The site on this glutathione S-transferase from fabids poses a problem of mixed chemistry. Its largely helical surface sets aromatic and aliphatic side chains beside charged groups, so a binder has to cover nonpolar patches without stranding polar atoms away from water. The binder is a 66-residue miniprotein with three helices. All structures and binding outcomes described here are computational predictions, and none comes from an assay.

Target sequence: MRNIVTAKDEEARKAMIDQVGEGLALLEGAFSKCSKGKGFFGGDQIGYLDIAFGSYLGWLRALEKMNGVKLMDETKTPGLLKWADSFSSHPAVKDVFPETDKLVEFAKVLAKFKATLPTYQKS

Starting binder sequence: SADADADMILKAMFLLYFKKAAKYKPKKKKRIEKGMKKMKGSPLDKALKKIAKGLKEFIKMIAKQQ

Predicted complex (target, then binder):
């Protein structure tokens, strides 16, 4: 389902995927150097980088699913796959880690709500 | 704006996990805050920003499809 408008969107989609991939490659290198064979960037304890990157993990999974791409896999980012399991299963995280489909639906609902809000406030 | 909305969504996720990590082991709150200050401007901070920029574009694309 493509038309003239989607050609510009496809270039933006490709650029966002490439940008994310570049960042992930840098983080893969950092995990290899800093994790010391443990589950987190600093070793066996959750730290700032784990929280900062972990806040993106659900969105990364949504991006992969909706775009049919693999950004994190055994070939490109084996360390980050191990990290993702460690982060998402951590006792502080596991009960609040969002499901992929719920994140996508949340973004759609928020956008739809804001698009209708100014109209109703003026009545 | 759509960019500000996407940024707010990503910041909300960070704040959620920061609160959970601090509650889980309170001594880690100061350690996490020190890590944040040390990382500002570093190559890893730039890597996070590359990822965030791409994720914001993705979130905006979802909203546009509505």
């Amino acid at each position: 389902m493509r038309n003239i408008v989607t050609a510009k969107d496809e270039e933006a989609r490709k650029a966002m995927i490439d940008q994310v991939g570049e960042g992930l490659a840098l983080l893969e290198g950092a995990f290899s150097k800093c994790s010391k064979g443990k589950g987190f960037f600093g070793g066996d304890q959750i730290g700032y980088l784990d929280i900062a990157f972990g806040s993106y993990l659900g969105w990364l999974r949504a991006l992969e699913k909706m775009n049919g791409v693999k950004l994190m896999d055994e070939t490109k980012t084996p360390g980050l796959l191990k990290w993702a399991d460690s982060f998402s299963s951590h006792p502080a995280v596991k009960d609040v880690f969002p499901e992929t489909d719920k994140l996508v639906e949340f973004a759609k609902v928020l956008a739809k709500f804001k698009a209708t809000l100014p109209t109703y406030q003026k009545s | 704006s759509a960019d500000a909305d996407a940024d707010m969504i990503l910041k909300a996720m960070f704040l959620l996990y920061f609160k959970k990590a601090a509650k889980y082991k309170p001594k880690k709150k100061k350690r996490i805050e020190k890590g944040m200050k040390k990382m500002k401007g570093s190559p890893l901070d730039k890597a996070l920003k590359k990822i965030a920029k791409g994720l914001k574009e993705f979130i905006k694309m979802i909203a546009k499809q509505q």

Every mutation is in the binder, and each mutant is made from and compared with the current lead, initially the starting design.

The first mutant combines Leu16→Phe in helix 1 with Ile32→Thr in helix 2, and computed binding goes down. Phe16 meets target Val96 as leucine does, but the smaller, more polar Thr32 loses isoleucine's hold on target Gly47, Tyr48 and Ile51. Binder Met13 also leaves target Ser55 and Pro98. Reduced nonpolar packing is a plausible cause, although the two mutations cannot be separated.

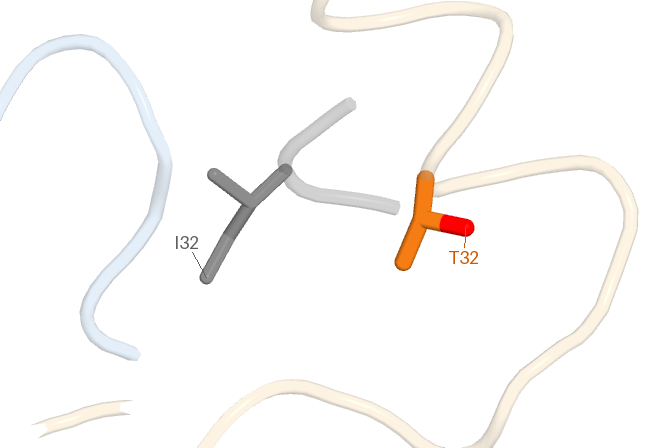
Ile32→Thr, with the old binder overlaid on the new pose and no target residue near enough to draw; close-ups show old side chains in gray, new ones in orange and target residues in blue. Here and below, any dashes link polar atoms that lie close in one sampled model; the discussion ignores those that don't recur across predictions.

Ala47→Ser with Met61→Gln, both in helix 3, leaves computed binding about level. Where alanine touches target Gly23, Leu26 and Leu27, serine keeps only Leu26. Methionine lies against target Ala12, Arg13 and Met16, whereas glutamine just grazes Met16. These contacts appear to contribute little, and the starting design remains the current lead.

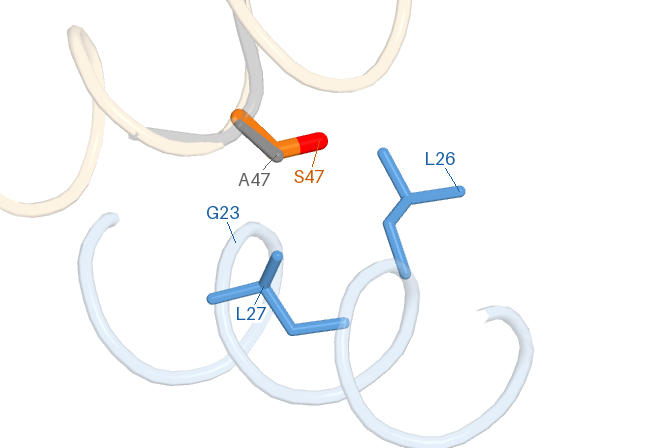
Ala47→Ser beside target Gly23, Leu26 and Leu27.

A mutant carrying Leu16→Val and Met36→Gln is expected to bind about as well as the current lead. Val16 still reaches target Val96, and Gln36 in helix 2 still rests on target Tyr48, probably because its methylene groups can stand in for those of methionine. Neither mutation is retained.

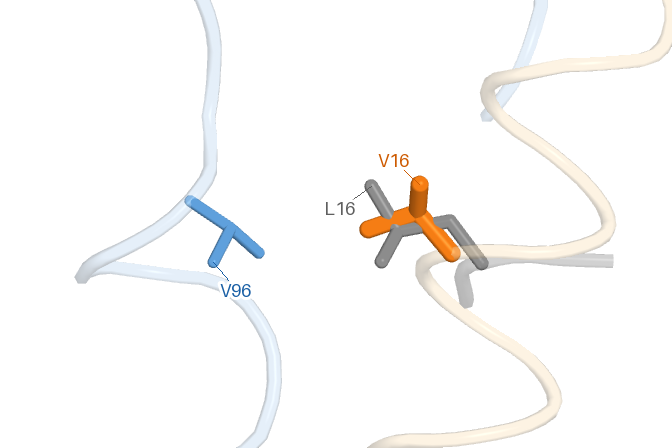
Leu16→Val beside target Val96.

With Ile59→Leu and Met61→His in helix 3, computed binding again holds steady, and the current lead stays. Leucine preserves the nonpolar contact with target Trp59. His61 finds no stable partner, a further sign that methionine's packing here is dispensable.

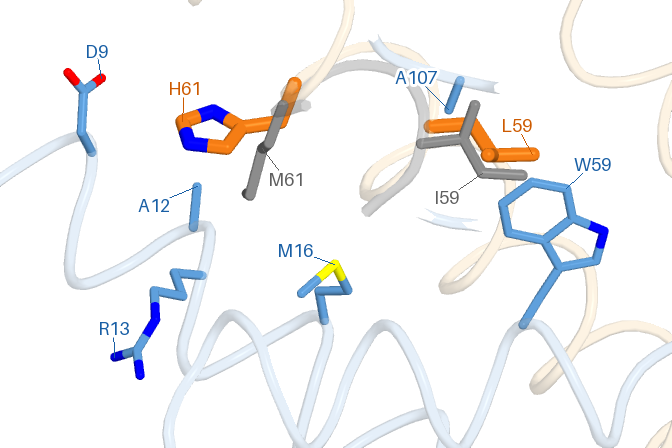
Ile59→Leu and Met61→His near target Asp9, Ala12, Arg13, Met16, Trp59 and Ala107.

Phe58→Leu and Ile62→Thr, late in helix 3, give what is expected to be a weaker binder. The phenylalanine ring spans target Met16, Trp59, Ala62, Leu63 and Met66; leucine keeps Met16 and Leu63 but otherwise shifts toward Arg13 and Ile17. Thr62 keeps target Met66 and hydrogen-bonds to Asn67, while giving up Ala107 and Lys108. Binder Leu55 also loses target Trp59, suggesting that the new polar bond does not repay the looser packing around this tryptophan.

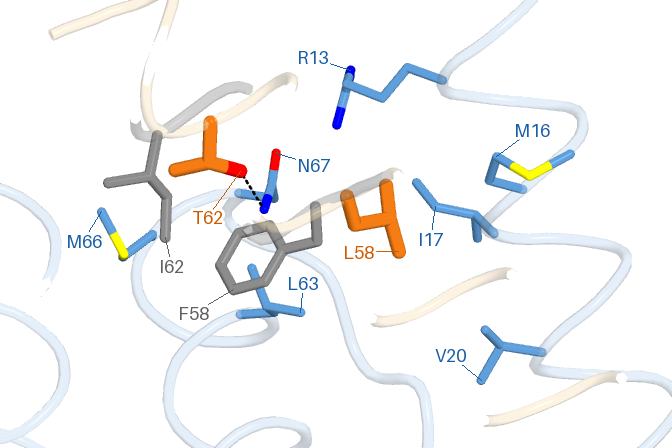
Phe58→Leu and Ile62→Thr among target Arg13, Met16, Ile17, Leu63, Met66 and Asn67.

Computed binding falls steeply for Ile51→Trp with Lys64→His, both in helix 3. In the current lead, Ile51 nestles among target Gly23, Leu24, Leu27, Phe53 and Tyr56, and Lys64 forms a salt bridge with target Asp9. The mutant cannot be placed reliably on the target, so its contacts are unknown. An indole may be too bulky for the pocket, and a mostly neutral histidine would be a poor replacement in the ion pair.

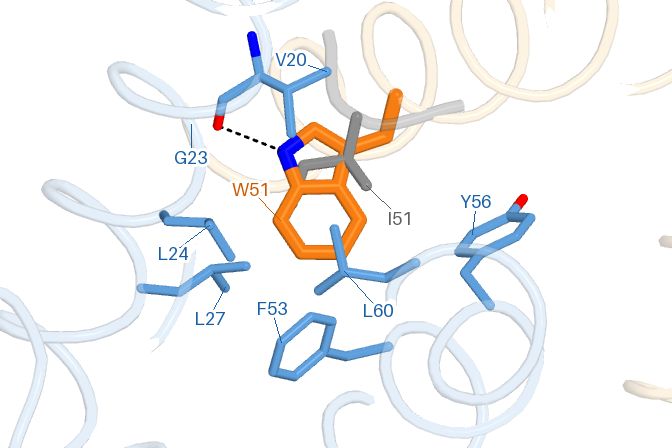
Ile51→Trp with target Gly23, Leu24, Leu27, Phe53 and Tyr56.

Phe14→Tyr in helix 1 and Gln66→Asn at the C-terminus make no clear difference to computed binding. Tyrosine covers the same target Tyr48, Ile51 and Ala52, so there seems to be room for its hydroxyl. The shorter Asn66 keeps target Lys108 and lets go of Ala111. The starting design is still the current lead.

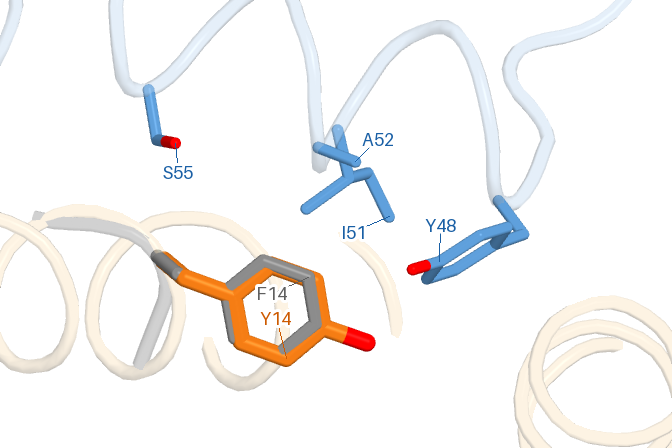
Phe14→Tyr against target Tyr48, Ile51, Ala52 and Ser55.

When Met13→Glu is paired with Leu16→Lys in helix 1, computed binding goes up. Glu13 maintains methionine's contacts with target Ser55 and Pro98. Lys16 lies against target Val96, as leucine does, and adds a hydrogen bond to its backbone. Lysine suits such a spot because it offers a nonpolar stem and a donor at the tip. That bond may explain the gain, though neither mutation is tested alone. This mutant becomes the current lead.

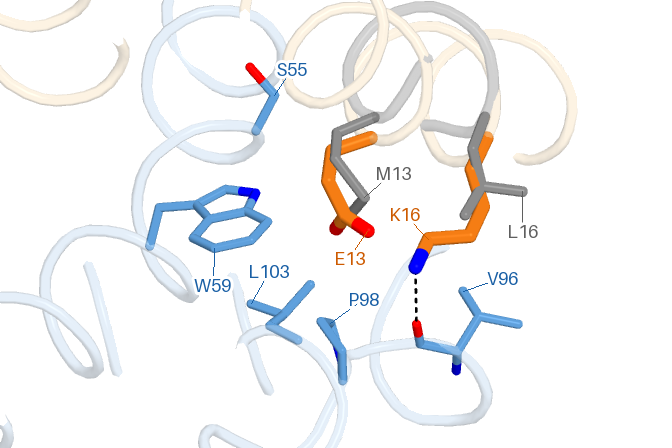
Met13→Glu and Leu16→Lys near target Ser55, Val96 and Pro98.

On this background, Phe58→Tyr with Ile62→Val is predicted to bind much as before and is not kept. Tyr58 remains on target Trp59, Ala62 and Leu63 and touches Met16, while Val62 holds target Val104 and Lys108. Both lose target Met66. Compared with the earlier leucine and threonine pair, this suggests that an aromatic ring and a nonpolar neighbor together preserve what matters.

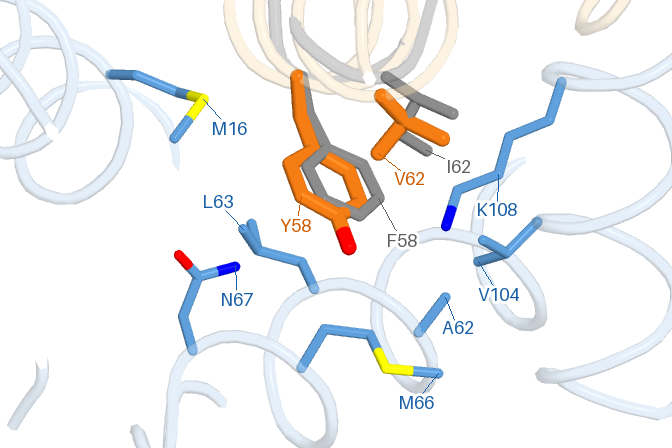
Phe58→Tyr and Ile62→Val near target Met16, Ala62, Leu63, Met66, Val104 and Lys108.

The helix 1 mutant with Leu10→Ala and Lys16→Ala is expected to be a much weaker binder. Leu10 sits against target Tyr56 and Trp59, whereas alanine only brushes Trp59. Ala16 loses both the packing and the hydrogen bond with target Val96, and binder Ile9 also slips off target Trp59. Either truncation could account for much of the drop.

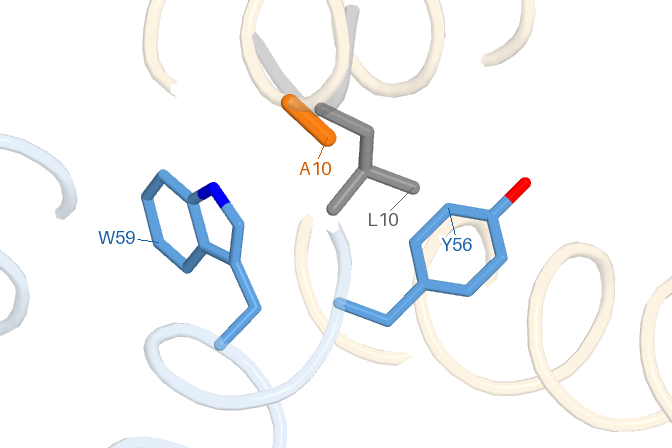
Leu10→Ala beside target Tyr56 and Trp59.

Leu10→Ser with Leu55→Tyr also sends computed binding sharply down. Serine touches target Tyr56 but not Trp59. In helix 3, Tyr55 keeps both of those target rings but loses Leu60, while binder Leu48 and Ile51 lose target Tyr56 and Leu24, respectively. A small polar residue likely leaves the aromatic patch poorly covered, and the larger ring may displace its neighbors.

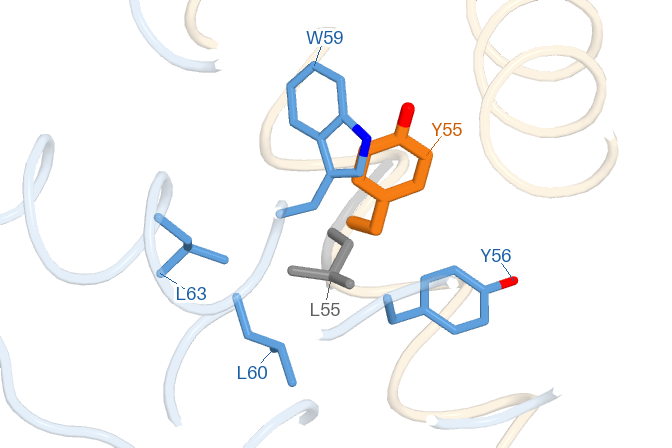
Leu55→Tyr among target Tyr56, Trp59, Leu60 and Leu63.

For Glu13→Leu together with Gln66→Tyr, computed binding goes down by a wide margin. Leu13 has the same target partners as glutamate, Ser55 and Pro98, and Tyr66 keeps target Lys108 while losing Ala111 and Lys112. These local changes hardly explain so large a fall. More telling, perhaps, binder Lys16 loses its hydrogen bond to target Val96, and binder Lys20 leaves that residue too.

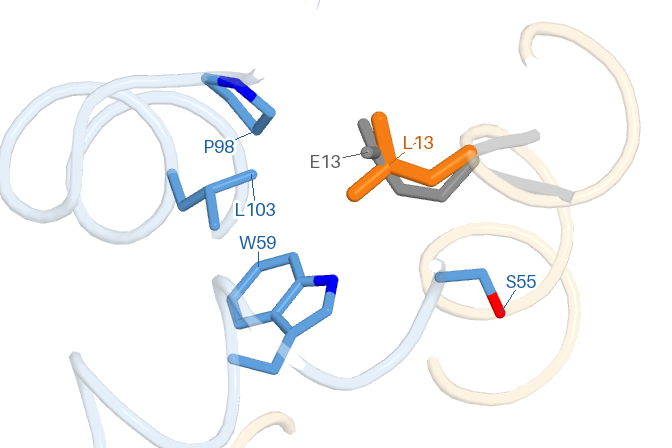
Glu13→Leu near target Ser55, Trp59, Pro98 and Leu103.

A weaker binder is expected from Asp5→Pro in helix 1 combined with Ile32→Val. Proline still touches target Lys114 but cannot form aspartate's salt bridge, and it may disturb the helix. Val32 keeps target Tyr48 and Ile51 and also meets Gly47. The lost ion pair is the more visible cause, but both mutants that shorten binder Ile32 fare worse, so that position may contribute.

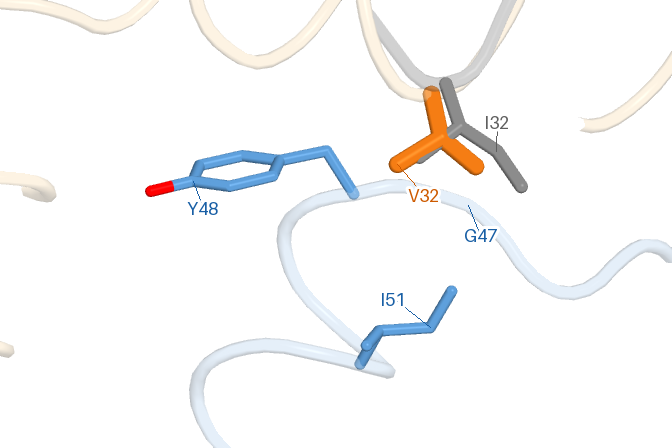
Ile32→Val beside target Gly47, Tyr48 and Ile51.

Lys28→Leu in helix 2 with Ala47→Thr in helix 3 is expected to make a stronger binder. Lys28 has no lasting target contact in the current lead, whereas leucine settles on Ile46 in a target loop. Thr47 keeps alanine's contacts with target Leu26 and Leu27 and extends to Gly23, perhaps through the methyl group that serine lacks. Both plausibly improve nonpolar fit, and the pair is carried forward in the new current lead.

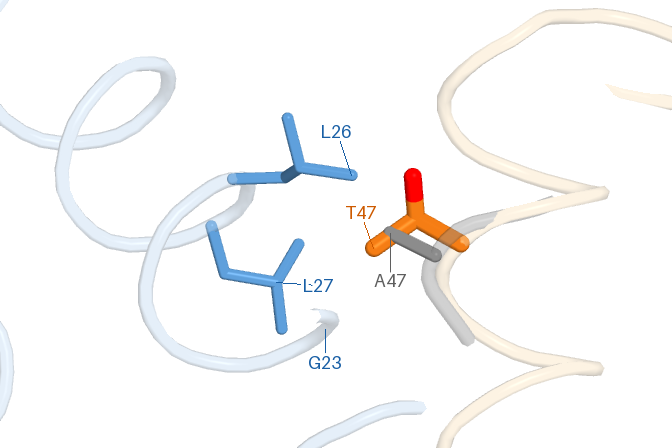
Ala47→Thr against target Gly23, Leu26 and Leu27.

Computed binding is essentially unchanged by Phe18→Ile and Tyr24→Phe in helix 1, which are not adopted. Either residue at position 18 only skims target Ile51. Phe24 lies on target His90, Pro91 and Ala92 just as tyrosine does, implying that the hydroxyl adds little.

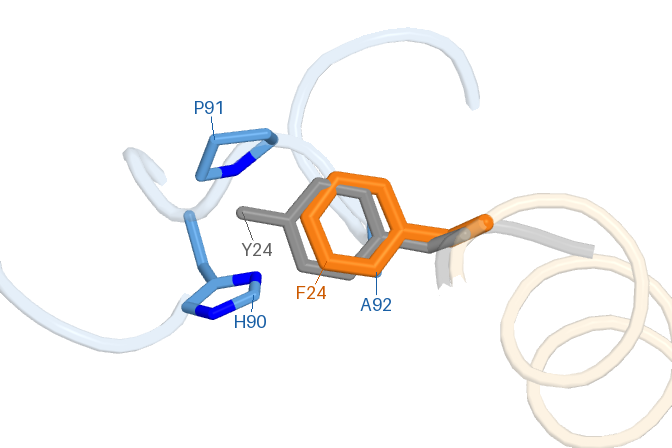
Tyr24→Phe on target His90, Pro91 and Ala92.

Glu57→Gln with Met61→Lys, in helix 3, yields a comparable predicted binder, and the current lead stands. Gln57 keeps target Met16 without needing a charge. Lys61 abandons target Ala12, Arg13 and Met16 and makes only a glancing contact with Asp9, consistent with the earlier tolerance at this position.

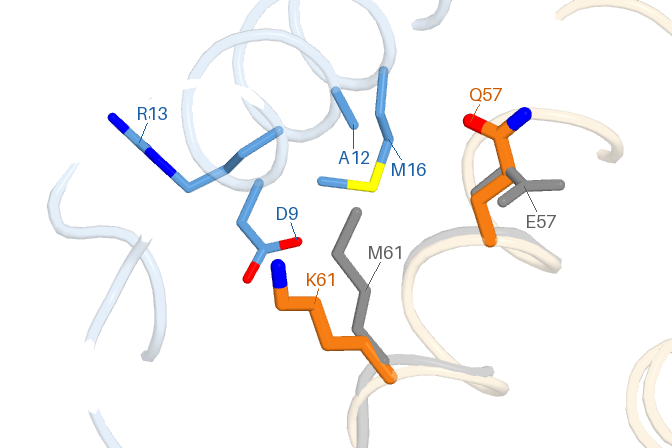
Glu57→Gln and Met61→Lys near target Asp9, Ala12, Arg13 and Met16.

With Tyr17→Val in helix 1 and Ile51→Phe, computed binding goes down. Val17 retains target Ile51, Ser55, Val93 and Val96 but cannot reach Phe87. Binder Phe51 keeps isoleucine's partners and adds target Val20 and Leu60, yet binder Thr47 loses target Gly23. The shortened reach, crowding in the pocket, or both may be responsible; added contacts do not ensure a better fit.

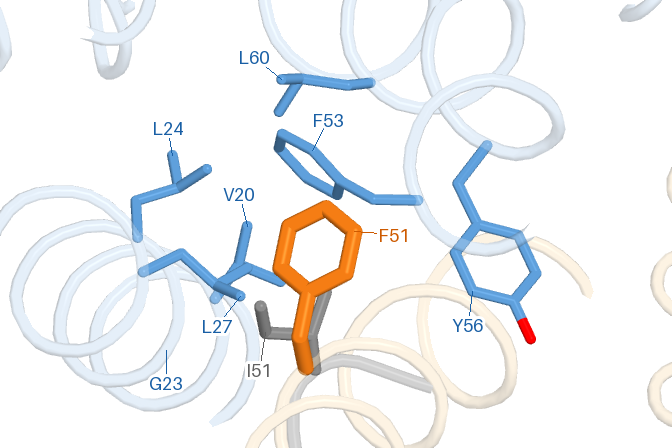
Ile51→Phe among target Val20, Gly23, Leu24, Leu27, Phe53, Tyr56 and Leu60.

The best design overall therefore carries Met13→Glu, Leu16→Lys, Lys28→Leu and Ala47→Thr. It is expected to be a much stronger binder than the starting design, and its interface is predicted with confidence.

Final binder sequence: SADADADMILKAEFLKYFKKAAKYKPKLKKRIEKGMKKMKGSPLDKTLKKIAKGLKEFIKMIAKQQ

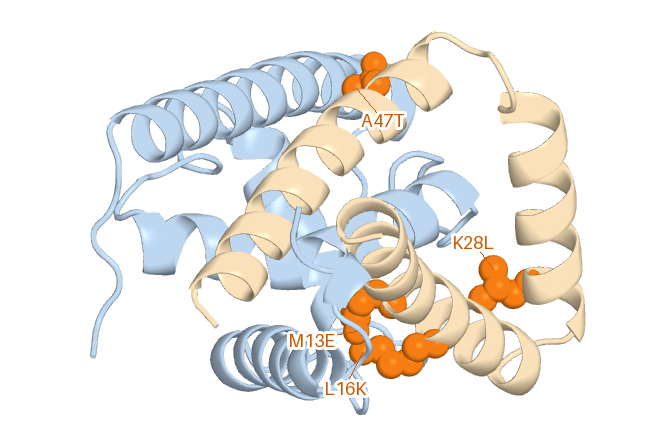
The final complex, with the target in pale blue, the binder in pale orange and side chains that differ from the start as orange spheres.

Because the mutations come in pairs, preferences at single positions remain inferences. The predictions favor a closely fitted aliphatic core, with binder Leu10, Ile51 and Leu55 around target Tyr56, Trp59 and the adjoining pocket. They also favor aromatic rings at binder positions 14, 17, 24 and 58, isoleucine at 32, a nonpolar residue at 62, and Leu28 with Thr47 against target Ile46 and the Gly23–Leu27 patch.

Among polar groups, the predictions favor binder Glu13 with Lys16, which bonds to the backbone of target Val96, and retention of the salt bridges from binder Asp5 to target Lys114 and from binder Lys64 to target Asp9. Binder positions 36, 57 and 61 accept polar replacements. The changes to avoid are small residues at binder position 10, bulky rings at 51 or 55, and substitutions that break the hydrogen bond to target Val96.